Interviewer: The target is the head-tail adaptor protein from Alphaproteobacteria: MIGALRHKIELLTPERTEDEAGGASIAYMPGPELWADVERLSSTRDFAGDRENRLKRIAATIRFRADIALGTRLVFAGETYETVSIESGDGREKRLTLICEEILS

The starting antibody Fv, numbered sequentially along each chain, is: VH: QVQLLQGGAGLLKPSETLSLTCAVYGGSVSDYDWSWIRQPPGKGLEWIGEITYDGSTNYNPSLESRISISVDTSKNQVFLRVRFVTAADTAVYFCSGESVENPSSDDWDIWGQGTMVTVSS VL: DIVMTQSPLSLPVTPGEPASISCRSSQSLLDEFGIGELVWYLQKPGQAPHLLIYLTSDRASGVPGRFSGSGSGTDFTLKISRVEVEDVGVYYCMQVRQRPFTFGQGTKLEIK

This is the structural model for those sequences.
């Protein structure tokens, strides 16, 4: 029965594609879907700057996985996010909390 | 394929303690959040409570003082105890698991077949 | 507690015809992302419930496309575009917005 991890996220798998000159580009392909507990974080950048963008921020809590790193991208509710911080819940290595920021277009 | 086998006593007298088990086969009890749901004969479903994969519990307030839910990882089992039963506790009791991974798999929302519990009047 | 109210409670249907089941909640089921945290279960005769729809409108794996869910914050609908004999049983809505999680009374779908 659906419980505490009631949101669905999709991790994106980076794929390196080499060009003819031996350089590389990174494409992000669909990866595994996970159950998560997702919370909206209030992140308003109040600057004196000319152009202020409000980036959506979320905290996505998932079961521990060894393949999560800073820069890990995920899709939630049609929006793409990038992991900027990773927190172990209460230090028991059972859960990870991914602090993510929206990636605009 | 993950399967659930329910066990425990089915006939009780008032004031006894209901004890039910849910054994997990083909998977790990640690990979799921667990819920107990009951259904009185010919009636609807009632959520009793849960234990999440991190060991946290939440109980329906209607039963909170009488209920405990636990997991034994060494036996790969989930348990339900209901103290001081009455005729109102007569129901089919289901254990149900939700996988904390892979929401697209067939094993992500699994149910036991239920255990009929009768409390004599 | 959030009270879930289903209608109708009994739904006789001729095979091949559409069916519609209503579910109302006593308070909004929208989460902070505007997603309704409502699920639909089917309990076939003699079986445990199985999940049909979650998050108001998402079909679970293996659920036929003739099943669809929709709704707003408090009003939700399960539709079957063409009922088949295998669809008989009791349909339950359930809210997962807040604990305790609560079910509707059930809608018994029967073949006429």

Designer: All structures and binding outcomes here come from computation, not measurement.

Interviewer: What does H:E98F do, in CDR-H3?

Designer: It outperforms the start in silico and becomes the current lead. The glutamate lies against the target's M1 and I2 and hydrogen-bonds to the G3 backbone. Phenylalanine gives up that bond but also reaches W35, and its ring probably suits this nonpolar patch better.

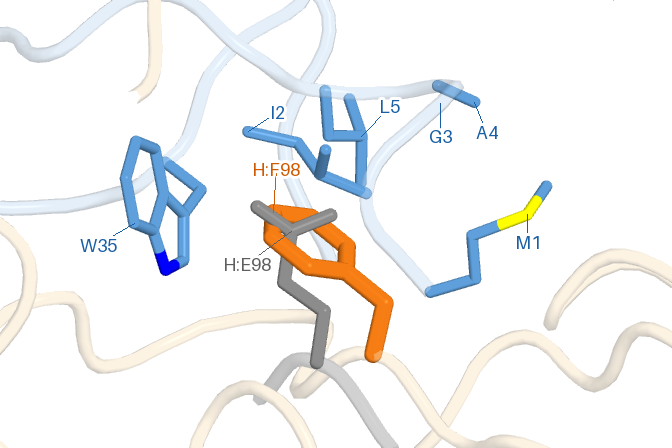
H:E98F beside M1, I2, G3 and W35, with the old side chain gray, the new one orange and target residues blue. The close-ups each come from a single predicted structure, whose polar contacts are dashed; the text counts only contacts that most of the models share.

Interviewer: What about H:Y53P+H:P103Y, in CDR-H2 and CDR-H3?

Designer: The pair is predicted to impair binding. H:Y53 contacts the target's L5, R63, K94 and R95, while proline there retains only R63. H:P103 rests against K8, E33, L34 and W35, but its replacement merely grazes E33. Either loss could be responsible.

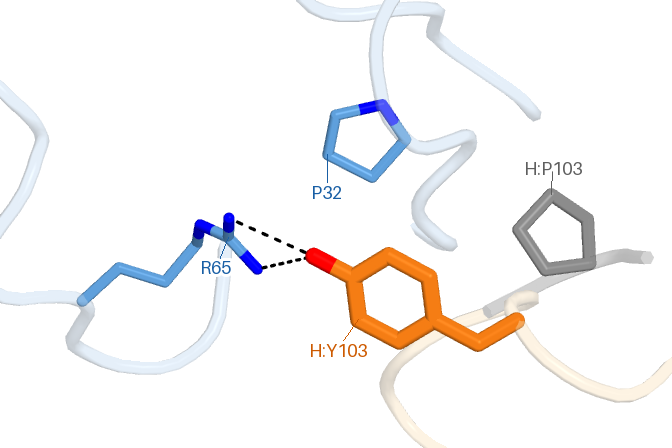
H:P103Y with target P32 and R65, the old binder overlaid on the new pose.

Interviewer: And H:P103S alone?

Designer: This variant underperforms in silico. Serine makes no lasting contact with the strand residues that proline covers. With both tyrosine and serine losing that patch, proline's compact ring and constrained backbone seem to matter.

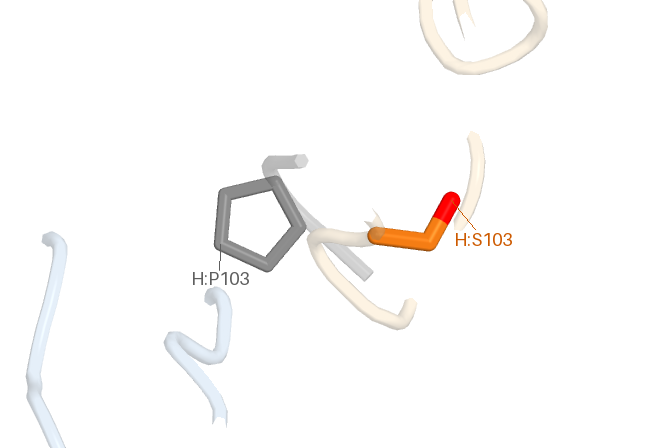
H:P103S, the old binder overlaid on the new pose, with no target residue near enough to draw.

Interviewer: How does H:F98R compare?

Designer: Predicted binding is about the same, so phenylalanine stays. Arginine also contacts M1, I2 and W35, presumably using its long hydrocarbon stem. Spanning that patch may count for more than being aromatic.

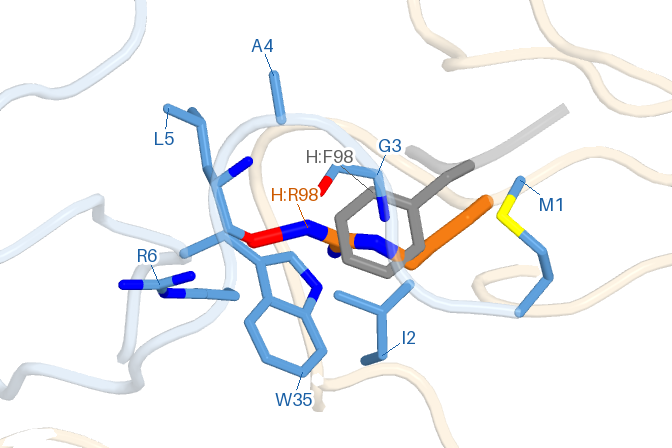
H:F98R with target M1, I2, W35 and their neighbors.

Interviewer: What happens with H:D54A+H:V100I?

Designer: Together they are predicted to impair binding. In CDR-H2, alanine loses the aspartate's salt bridge to the target's R95 and only brushes K94. In CDR-H3, isoleucine touches R63 as valine does. The lost bridge and the added bulk are both possible causes.

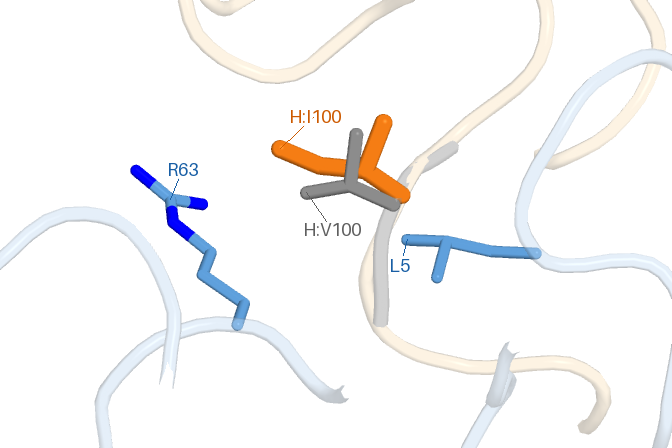
H:V100I beside target L5 and R63.

Interviewer: And L:R97K+L:F101N, in CDR-L3?

Designer: The variant ties with the current lead in silico and is set aside. L:R97 sits near the target's similarly charged R6, whereas lysine has no persistent contact. Asparagine loses most of phenylalanine's contact with M1. Reduced repulsion might offset poorer packing.

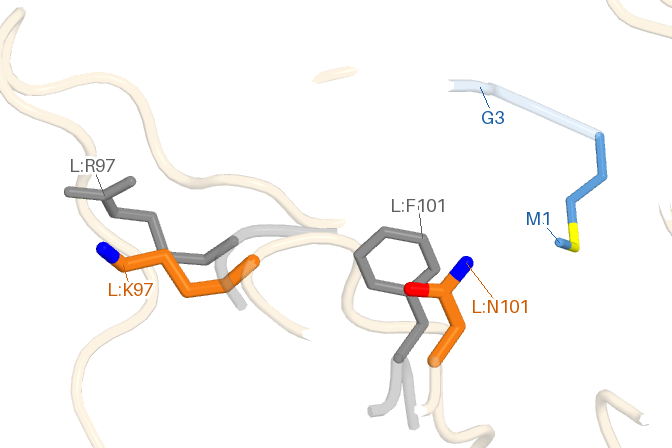
L:R97K+L:F101N, with target M1 and G3.

Interviewer: What comes of H:D33E+H:S99R?

Designer: Predicted binding holds level, and neither change is kept. Position H:33, in CDR-H1, goes from skimming A4 to skimming G3, A4 and L5. Position H:99, in CDR-H3, only brushes W35 with either side chain. The extra length finds little to hold.

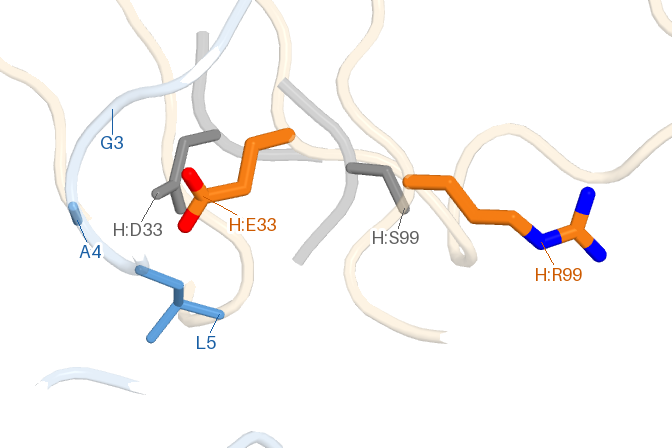
H:D33E+H:S99R, with target G3, A4 and L5.

Interviewer: What about H:S99D+H:E101D, both in CDR-H3?

Designer: This pair is predicted to improve binding and joins H:E98F in the current lead. Position H:99 still just grazes W35. At H:101, the backbone hydrogen bond to W35 remains, but the shorter aspartate switches the salt bridge from R65 to R63 and lies against that arginine. That may seat the loop better, though the changes are not separated here.

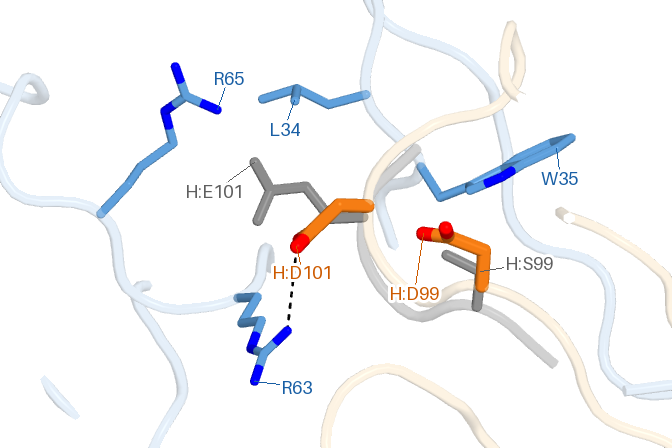
H:S99D+H:E101D, with target L34, W35, R63 and R65.

Interviewer: Does H:D99A make a difference?

Designer: Nothing appreciable in silico, so aspartate stays. Both residues make only glancing contact with W35. The charge at H:99 looks dispensable, which suggests that H:E101D contributes more to the previous gain.

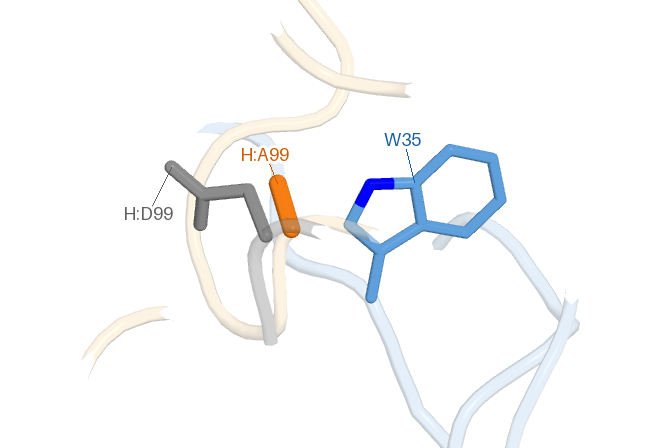
H:D99A beside target W35.

Interviewer: And H:D54T, in CDR-H2?

Designer: It performs on a par with the current lead in silico and is not adopted. Threonine gives up the R95 salt bridge and leans on K94 instead. The bridge therefore seems replaceable, and its loss alone may not explain the result for H:D54A+H:V100I.

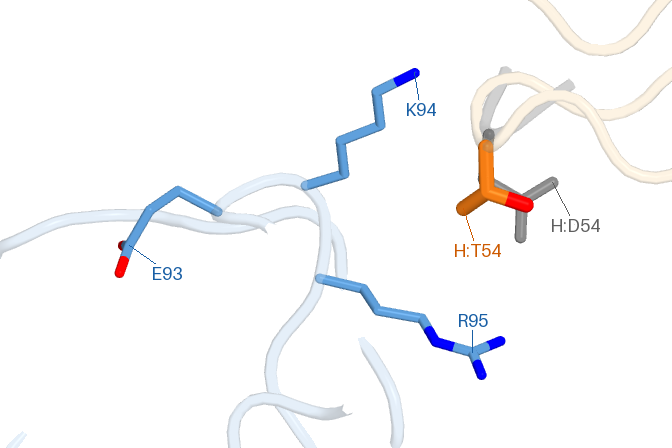
H:D54T beside target E93, K94 and R95.

Interviewer: How does L:V39I+L:F101L fare?

Designer: Predicted binding barely moves, leaving the current lead in place. In CDR-L1, isoleucine reaches the target's I2, which valine does not. In CDR-L3, leucine trades phenylalanine's contact with G3 for light touches on M1 and I2. These small nonpolar shifts may cancel.

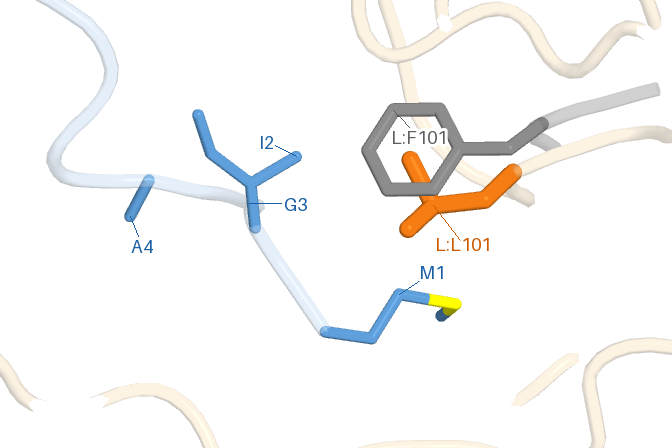
L:F101L beside target M1, I2, G3 and A4.

Interviewer: What about H:S30T+H:D33G, in CDR-H1?

Designer: It is another tie in silico, and is not carried forward. The bond from H:30 to R63 uses the binder's backbone, so it survives with threonine. Glycine removes a salt bridge between H:D33 and R6, while one appears between L:D58 and K8, perhaps compensating.

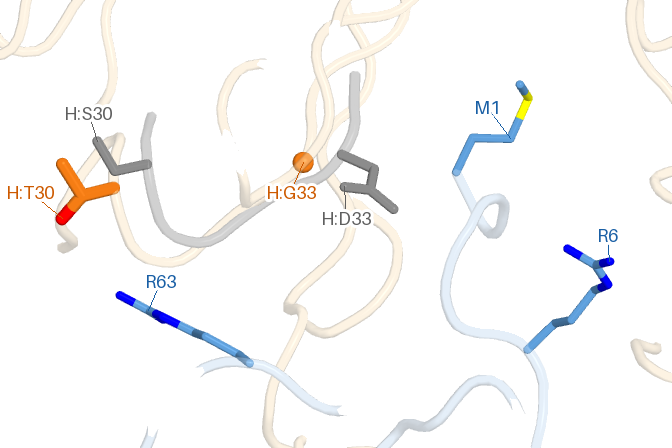
H:S30T+H:D33G, with target M1, R6 and R63.

Interviewer: And H:S104R+L:Y54W, in CDR-H3 and the light framework?

Designer: The combination underperforms in silico. Arginine turns serine's hydrogen bond to the target's E33 into a salt bridge, but brings positive charge near K8. Tryptophan keeps W35 and reaches I2 and R6, yet loses tyrosine's hydrogen bond to K8. The backbone bonds from H:S30 to R63 and from H:D101 to W35 also disappear, so the larger side chains may disturb the fit.

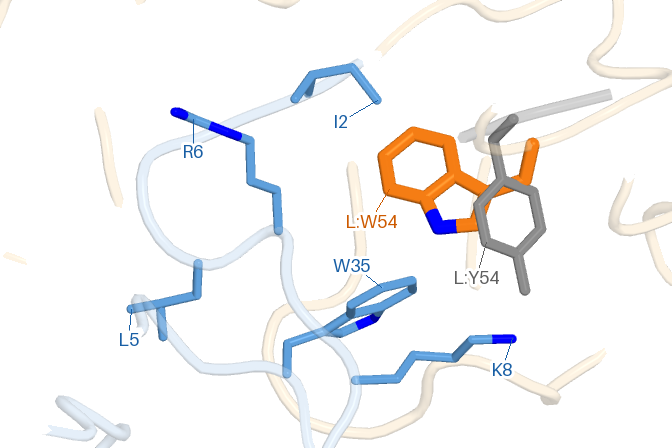
L:Y54W among target I2, L5, R6, K8 and W35.

Interviewer: What does H:D101P do?

Designer: It is predicted to impair binding. Proline has no charge for the R63 salt bridge and no backbone NH to donate. Both that bridge and the backbone bond to W35 vanish, and H:P103 loses contact with K8. Aspartate here probably anchors the loop.

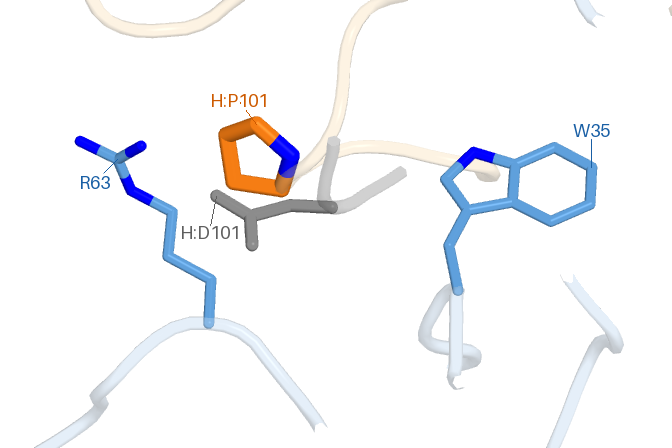
H:D101P beside target W35 and R63.

Interviewer: And L:F33Y, in CDR-L1?

Designer: In silico, it underperforms the current lead. Phenylalanine nestles among the target's V38, E39, R40, I58 and F76. Tyrosine adds a hydrogen bond to the R40 backbone but loses E39 and I58. Accommodating the hydroxyl seems to cost more in packing than the bond returns.

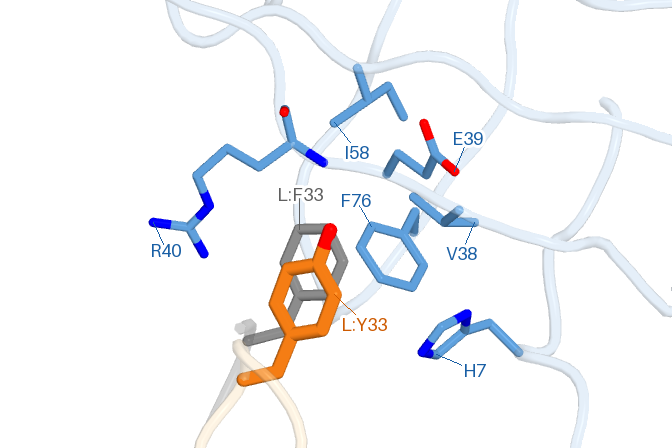
L:F33Y among target V38, E39, R40, I58 and F76.

Interviewer: What about H:W108F+L:E37A?

Designer: The variant outperforms the current lead in silico and replaces it. In CDR-H3, the smaller ring keeps its contact with W35. In CDR-L1, alanine removes a glutamate that only brushes H7. Elsewhere, L:Y54 settles against K8 and L:D58 forms a salt bridge with it. Trimming may allow a closer fit there, but neither change can be credited alone.

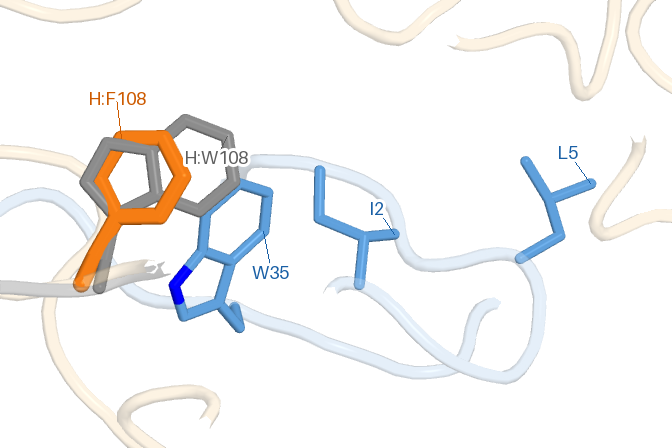
H:W108F beside target I2, L5 and W35.

Interviewer: Which design comes out best overall?

Designer: The one carrying H:E98F+H:S99D+H:E101D+H:W108F+L:E37A. It far outperforms the start in silico, although its modelled interface is only moderately confident. Its sequence is: VH: QVQLLQGGAGLLKPSETLSLTCAVYGGSVSDYDWSWIRQPPGKGLEWIGEITYDGSTNYNPSLESRISISVDTSKNQVFLRVRFVTAADTAVYFCSGFDVDNPSSDDFDIWGQGTMVTVSS VL: DIVMTQSPLSLPVTPGEPASISCRSSQSLLDEFGIGALVWYLQKPGQAPHLLIYLTSDRASGVPGRFSGSGSGTDFTLKISRVEVEDVGVYYCMQVRQRPFTFGQGTKLEIK

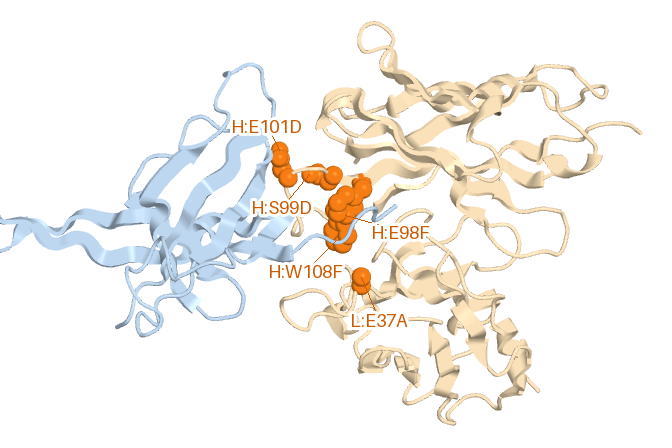
The final complex, with the target pale blue, the binder pale orange and the changed side chains as orange spheres.

Interviewer: So what does this target want from a binder?

Designer: The predictions favor nonpolar cover for the target's M1, I2 and W35. Phenylalanine at H:98 spans that patch, with arginine doing about as well, and phenylalanine at H:108 suffices against W35. They also favor proline at H:103 against K8, E33, L34 and W35, and phenylalanine at L:33 among V38, I58 and F76.

For polar contacts, they favor aspartate at H:101, pairing with R63 while its backbone bonds to W35. The best design also meets K8 with L:Y54 and L:D58, and R63 with H:D31 and H:Y53. Positions H:33 and H:99 look tolerant, and H:54 accepts threonine.

They argue against proline at H:101, serine at H:103 and a hydroxyl on L:F33. The pairs H:Y53P+H:P103Y, H:D54A+H:V100I and H:S104R+L:Y54W are also disfavored. A new hydrogen bond or salt bridge does not appear to pay when it comes at the expense of the existing fit.